# Editing a nanobody against Caenorhabditis major sperm protein

The target was major sperm protein from Caenorhabditis, or possibly one domain of it.

Target sequence: MSLTFNTTSLRWVAPEGQAIVKISNATQQRFAIKIKTTNVDVYKTTPNTDFINPGFTLNLVVCRGKAPMKEDKLAINYIEVSGNAQRHGKRVNGLQPGVKPNVYMITMKCEETPPAPGAP

Starting nanobody (VHH): QLQLVESGGGLVQPGGSLRLSCEASGFTVSTNSMYWYRQAPGKQRELVAFISFSGRIDYADSVKGRFTISRDNAKNTVYLQMNSLRPEDTAIYYCVTQATVDGRINAYWGKGTPVTVSS

Here is the predicted structure of the unmutated complex.
Amino acid sequence: MSLTFNTTSLRWVAPEGQAIVKISNATQQRFAIKIKTTNVDVYKTTPNTDFINPGFTLNLVVCRGKAPMKEDKLAINYIEVSGNAQRHGKRVNGLQPGVKPNVYMITMKCEETPPAPGAP
Amino acid sequence: QLQLVESGGGLVQPGGSLRLSCEASGFTVSTNSMYWYRQAPGKQRELVAFISFSGRIDYADSVKGRFTISRDNAKNTVYLQMNSLRPEDTAIYYCVTQATVDGRINAYWGKGTPVTVSS
């Protein structure tokens, strides 16, 4: 059992915007997360790092700054941690050295030409 | 079901004003970025105005100072106040959001409301 995510992709309709990605922990384990992106000058996330306790859902706010439309990726890195793990700066104490985190990738695309209006 | 219904369009003389409304259902405007787009005959759609769920606002250069986007979270509605209208503002105006449906965050468009500015 692991974290679940409300989306596999995010399509931007404008050069700037905000979207919410929901990360749910329906397990009995605690996770640490760290968000990475292929374009750090354009995207900021809130939070960038956090913990998700059992039974909780994190609302990850993804902010796109005004920039030319292009494809990018958002990587949600996550790893199981002990219940007493703490964050020191941008690092999480209690992480095992050499343990590779799980990665969930969200493709971020831009709509260059809007499609036809939604049909009834 | 996610739905966006625009209203308030019509015929107006140059220099006039119109207020467009976009009533949302199936999602909340307080947690989604909302956009106004327009498409004039023979042209591509262009972004007119943007309001994020955190309240950040931006406009196309061609409408800055004349158009104002706003929202009323209690009515789940977004507005576009259009002042000092010009013939070049003639277009079908669309309300757009990004929402999660079927496991994807994608664009969802209303049917549009026509605006004609002519003497």

The site covered the target's strands and loops from Asn6 to Val21, nearby Val61, and the proline-rich tail from Glu111 to Pro117. Initially, CDR2 sat near target Glu16 to Ile20, CDR3 ran alongside target Thr7 to Val13, and the framework reached the tail. Numbering is sequential along each chain, with no antibody scheme applied.

All structures and binding outcomes were computed, not measured.

## Candidate 1: R56F

R56F in CDR2 lowered computed binding. Binder Arg56 had formed a salt bridge with target Glu16, which an uncharged ring cannot replace. That loss was a plausible cause, although the new complex could not be modelled reliably.

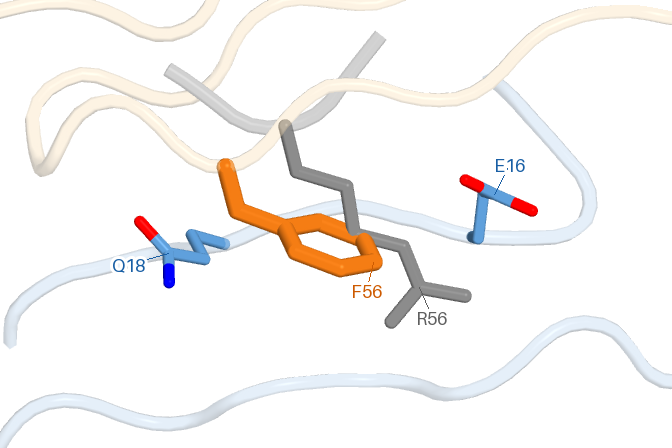
R56F with the old side chain in gray, the new one in orange, and target Glu16 and Gln18 in blue. Only one of the repeated predictions is pictured each time, with dashes for its possible hydrogen bonds; the discussion ignores those that don't recur across predictions.

## Candidate 2: S33T

The calculation disfavored S33T in CDR1. Serine had hydrogen-bonded to the backbone of target Gln18. Threonine keeps the hydroxyl, so its extra methyl may have crowded that spot, but there was no dependable structure to check.

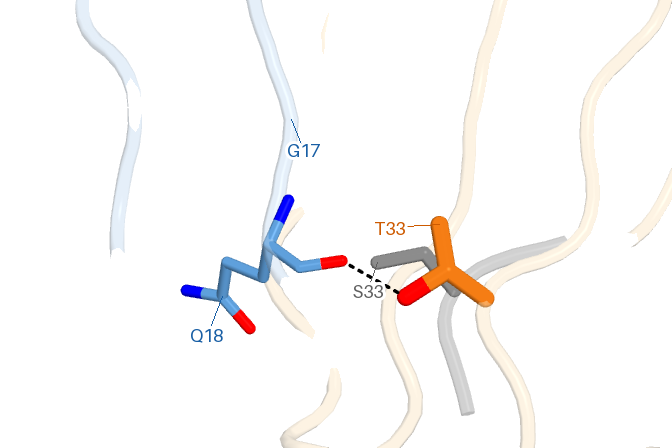
S33T beside target Gly17 and Gln18.

## Candidate 3: F50R

F50R in CDR2 gave a poorer predicted binder. The ring had rested against target Glu16 and Gly17. Arginine's placement was uncertain, but a positive charge near the glutamate apparently could not substitute for that flat surface.

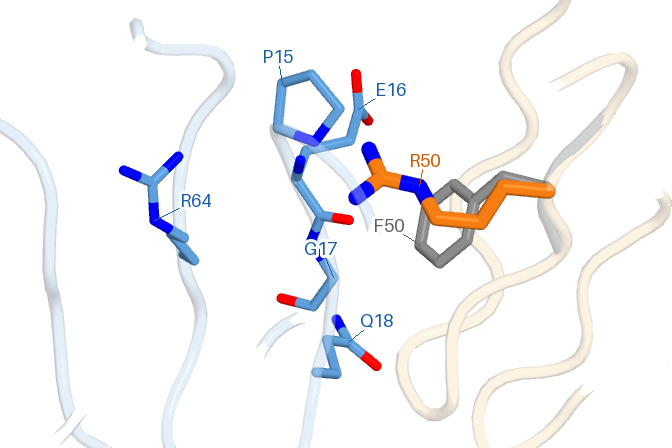
F50R overlaid on the earlier pose, near target Glu16, Gly17 and Arg64.

## Candidate 4: F53Y

Computed binding went down with F53Y in CDR2. Phenylalanine had contacted target Gln18, Ala19, Ile20 and Val61. An added hydroxyl may have suited this largely nonpolar patch poorly, though the new geometry remained unresolved.

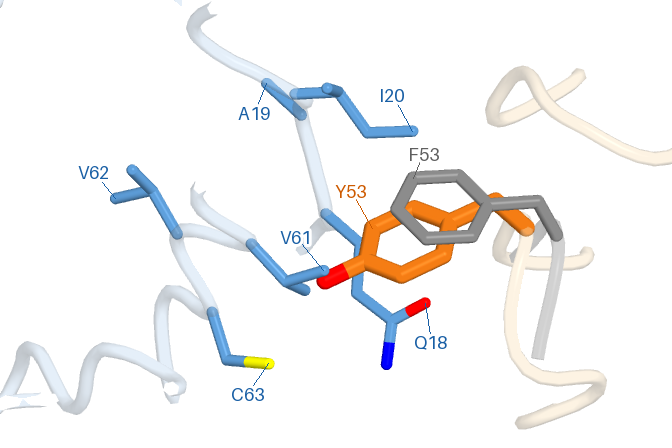
F53Y overlaid on the earlier pose, near target Gln18, Ala19, Ile20 and Val61.

## Candidate 5: Q98K and N106D

Together, Q98K and N106D in CDR3 were disfavored by the calculation. Binder Gln98 had touched target Trp12 and Val13 and hydrogen-bonded to the backbone of target Arg11, a residue also bonded by binder Asn106. No trustworthy complex emerged, and neither edit could be blamed separately.

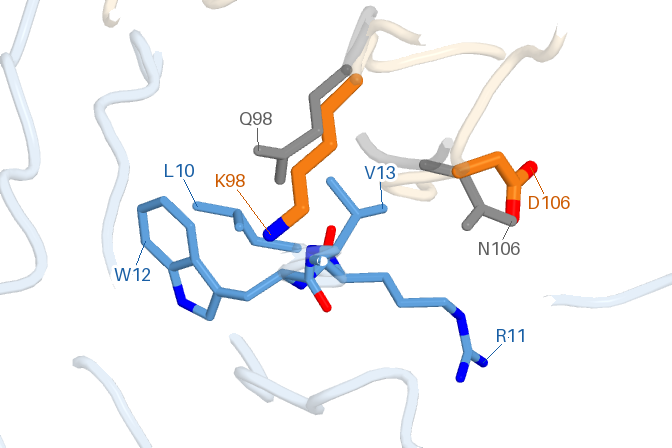
Q98K and N106D overlaid on the earlier pose, near target Arg11, Trp12 and Val13.

## Candidate 6: A107S

A107S in CDR3 reduced computed binding. Alanine's methyl had sat against target Val13. Serine could not be placed with confidence, but a polar hydroxyl was probably a poorer neighbor for valine.

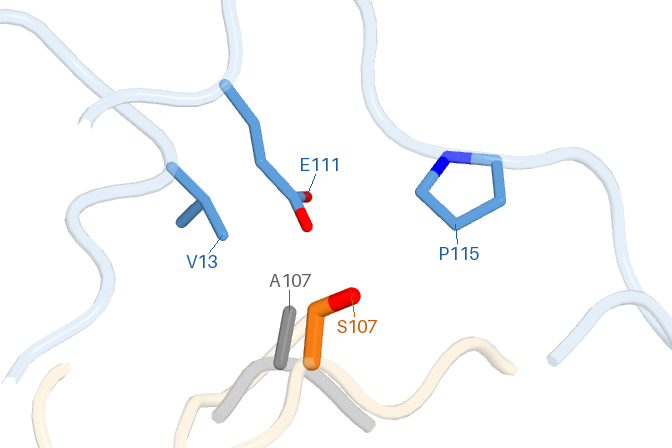
A107S near target Val13, Glu111 and Pro115.

## Candidate 7: S52L

With S52L in CDR2, computed binding went up sharply. Serine had touched and hydrogen-bonded to target Gln18, whereas leucine lay across both Gly17 and Gln18. Glycine leaves its backbone exposed, and covering it probably outweighed the lost bond.

Elsewhere, binder Val96 reached target Val13 and binder Trp109 bonded to target Glu111, while binder Asp58 lost its salt bridge to target Lys66. This became the working design.

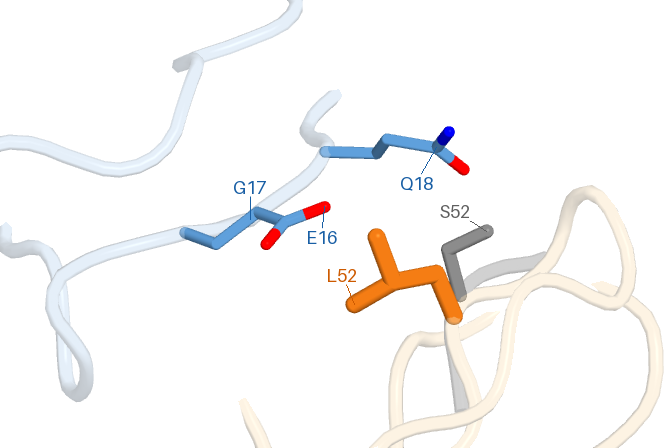
S52L beside target Glu16, Gly17 and Gln18.

## Candidate 8: A107P

A107P left computed binding about level. Proline settled against target Arg11 and Val13, which alanine now only grazed, but the bond from binder Trp109 to target Glu111 disappeared. The changes may have cancelled out, and alanine stayed.

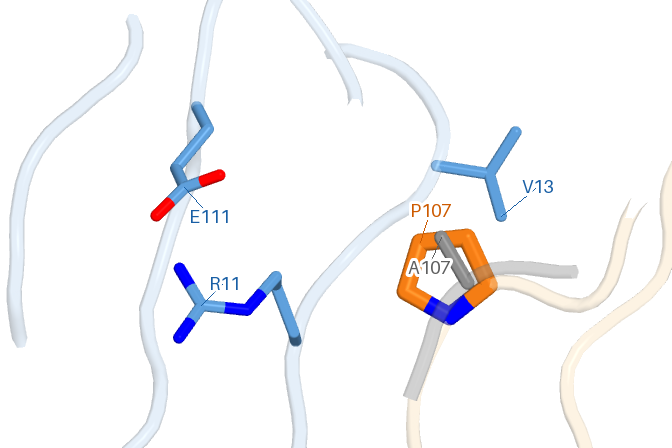
A107P near target Arg11, Val13 and Glu111.

## Candidate 9: F53P

F53P produced a far poorer predicted binder. Proline kept contact with target Gln18 but no longer reached Ala19, Ile20 or Val61. Uncovering that patch probably hurt, and proline's constrained backbone may also have strained CDR2.

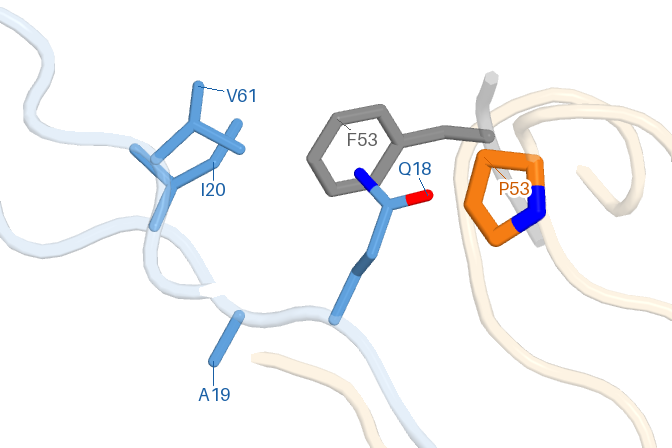
F53P facing target Gln18, Ala19, Ile20 and Val61.

## Candidate 10: R104Q

The calculation was essentially indifferent to R104Q in CDR3. Both side chains merely skimmed target Asn6 through Ser9, suggesting that the charge contributed little. The edit was not kept.

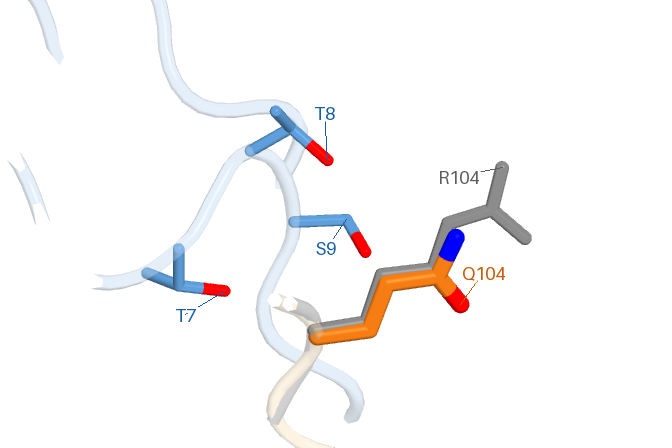
R104Q alongside target Thr7, Thr8 and Ser9.

## Candidate 11: A107Q

A107Q was strongly disfavored by the calculation. Glutamine made fuller contact than alanine, reaching target Val13 and Pro114, but binder Asn106 and Trp109 lost their hydrogen bonds to target Arg11 and Glu111, respectively. Taken with serine and proline, this suggested a preference for compact, nonpolar residues.

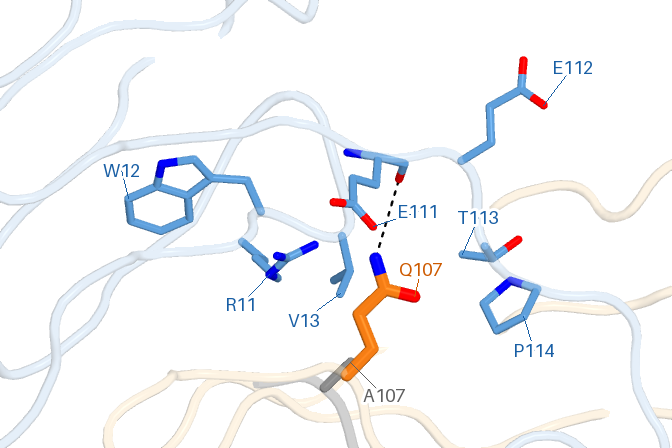
A107Q among target Arg11, Val13, Glu111 and Pro114.

## Candidate 12: L52H

Computed binding fell steeply with L52H. Leucine had covered target Gly17 and Gln18, and a rigid, polar imidazole may have fitted there badly. The predicted arrangement was too uncertain to say more.

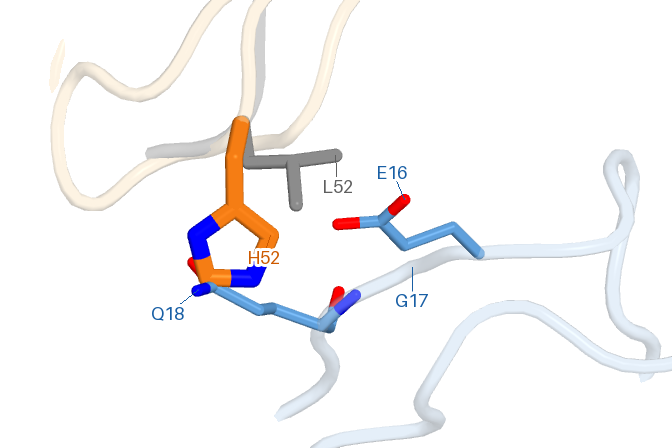
L52H overlaid on the earlier pose, near target Glu16, Gly17 and Gln18.

## Candidate 13: F53L

F53L made a better predicted binder. Leucine gave up target Val61 but retained Gln18, Ala19 and Ile20, and a backbone hydrogen bond to Gln18 appeared. A smaller hydrophobic group may have let CDR2 settle while still covering residues that proline had missed. F53L joined S52L in the working design.

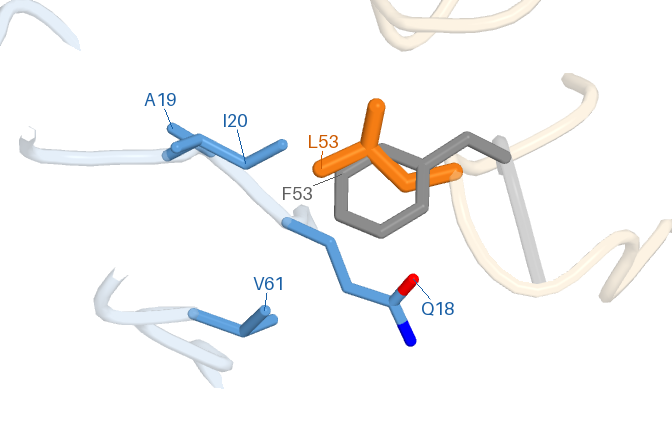
F53L facing target Gln18, Ala19, Ile20 and Val61.

## Candidate 14: L53F and Q98R

Combining L53F with Q98R sent computed binding far down. The first edit undid the preceding gain near target Gln18. The second replaced a glutamine that touched target Trp12 and bonded to the Arg11 backbone. Positive charge near that arginine may have added to the loss, but no reliable structure was available to support this.

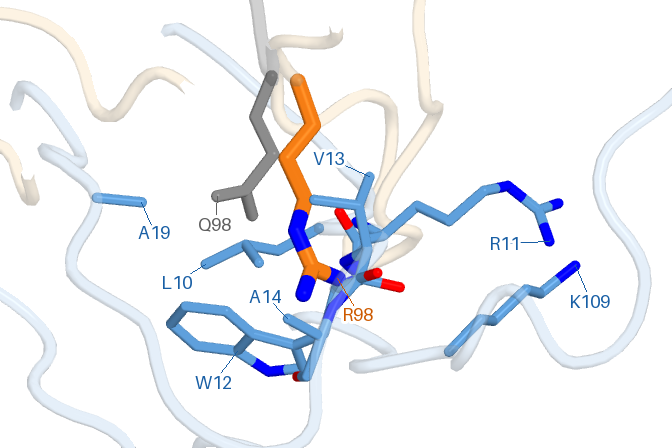
Q98R overlaid on the earlier pose, near target Arg11, Trp12 and Val13.

## Candidate 15: A107P

In the updated working design, A107P made no appreciable difference to computed binding. Proline again fitted more closely against target Arg11 and Val13, and binder Tyr37 also gained contact with that valine. The contacts did not explain the lack of benefit, and alanine was retained.

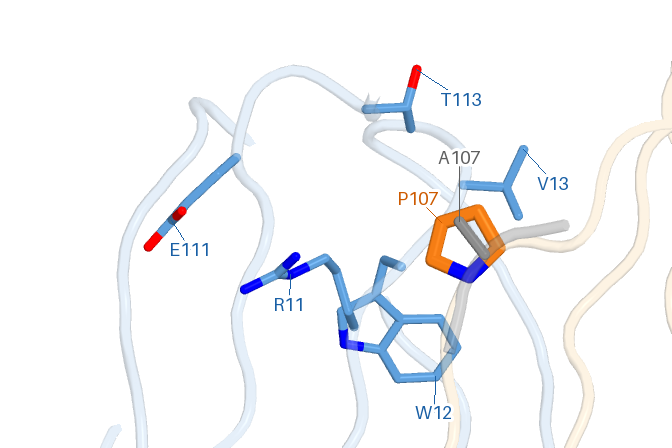
A107P beside target Arg11, Trp12 and Val13.

## Candidate 16: L52A

The calculation heavily disfavored L52A. Alanine touched target Gln18 but fell short of Gly17, and neighboring binder Leu53 lost its backbone bond to target Gln18 and its contact with Ala19. Binder Leu52 thus seemed to support its neighbor as well as cover the target.

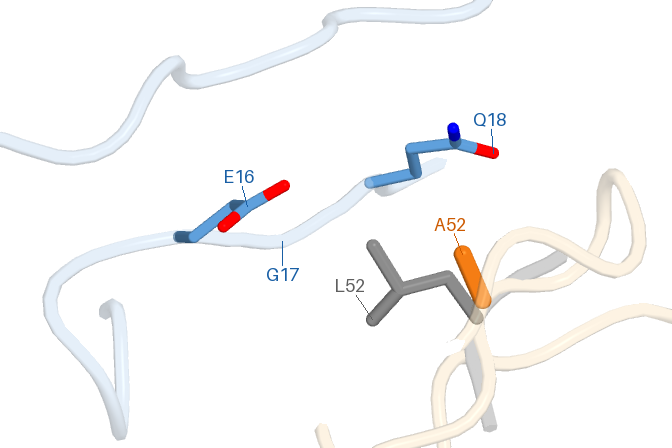
L52A beside target Glu16, Gly17 and Gln18.

## Candidate 17: T100L and N106D

The CDR3 pair T100L and N106D raised computed binding. Leucine rested against target Asn6, which threonine had hardly reached, and aspartate turned a hydrogen bond with target Arg11 into a salt bridge. Binder Gln98 meanwhile lost its bond to that arginine's backbone.

Added surface and charge pairing were both plausible contributors, but neither edit was tested alone. Both entered the working design.

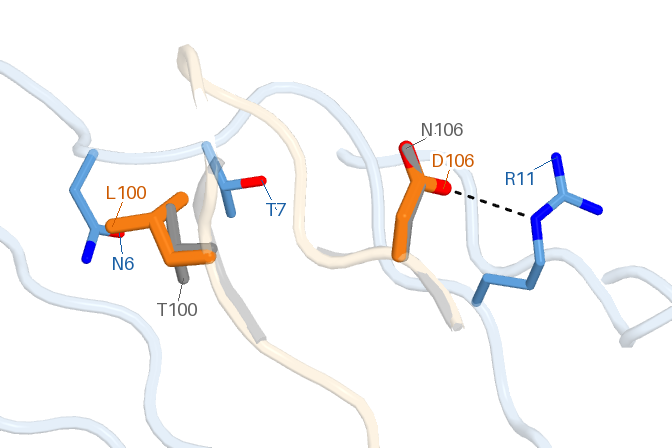
T100L and N106D near target Asn6, Thr7 and Arg11.

## Candidate 18: Q98V

Q98V yielded a much poorer predicted binder. Glutamine had spanned target Trp12 and Val13, while the shorter, branched valine touched only Val13. Reach seemed to matter, although the longer, positively charged lysine and arginine had also fared poorly within paired edits.

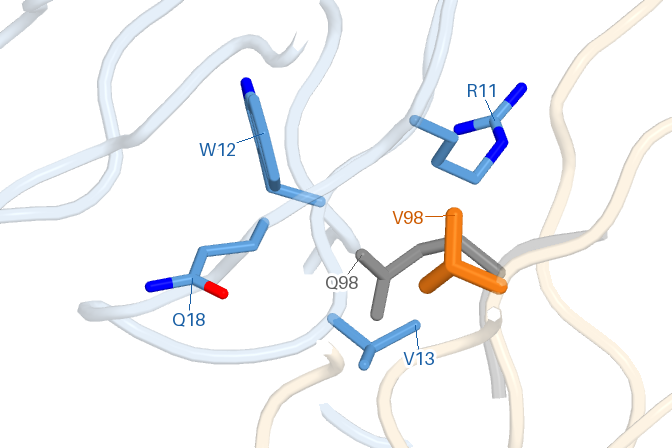
Q98V near target Arg11, Trp12 and Val13.

## Candidate 19: G103L

Computed binding held roughly steady with G103L in CDR3. Leucine added contact with target Asn6 and Thr7, and the backbone hydrogen bonds to Thr7 and Thr8 persisted. This position apparently worked mainly through its backbone, and glycine remained.

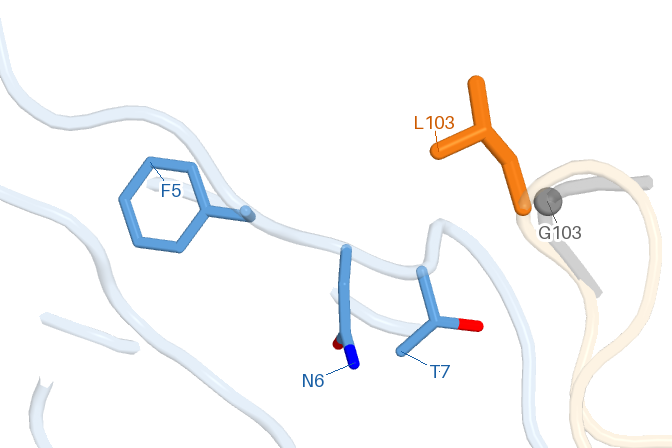
G103L beside target Phe5, Asn6 and Thr7.

## The final design and the target's preferences

The best design carried S52L, F53L, T100L and N106D. It was a far better predicted binder than the start, with a confidently modelled interface.

Final sequence: QLQLVESGGGLVQPGGSLRLSCEASGFTVSTNSMYWYRQAPGKQRELVAFILLSGRIDYADSVKGRFTISRDNAKNTVYLQMNSLRPEDTAIYYCVTQALVDGRIDAYWGKGTPVTVSS

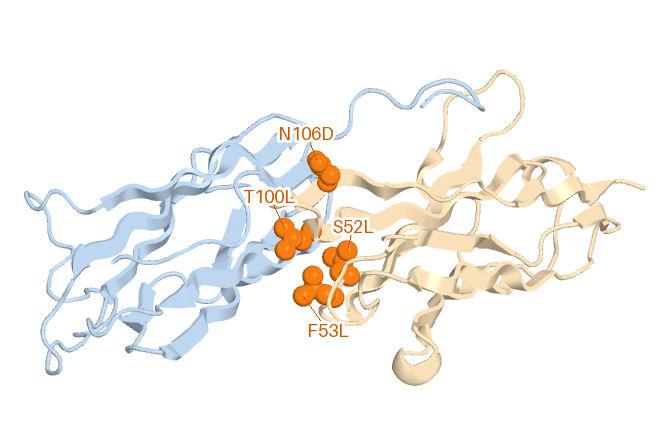
The final complex, with the target in pale blue, the binder in pale orange and the changed side chains as orange spheres.

In CDR2, the predictions favored leucines at binder positions 52 and 53, covering target Gly17 through Ile20. Around them, they favored keeping binder Ser33 bonded to the target Gln18 backbone, and the binder's aromatic Phe50 and positive Arg56 against target Glu16.

In CDR3, binder Gly103 and Ile105 supplied backbone hydrogen bonds along target Thr7 to Arg11. The favored side chains were glutamine at 98 across target Trp12 and Val13, something compact and nonpolar at 107, and, as a pair, leucine at 100 against target Asn6 with aspartate at 106 opposite target Arg11. The edits at binder positions 103 and 104 made little difference.

The predictions argued against small or polar residues at binder position 52, tyrosine or proline at 53, polar residues at 107, and valine or possibly positive charge at 98.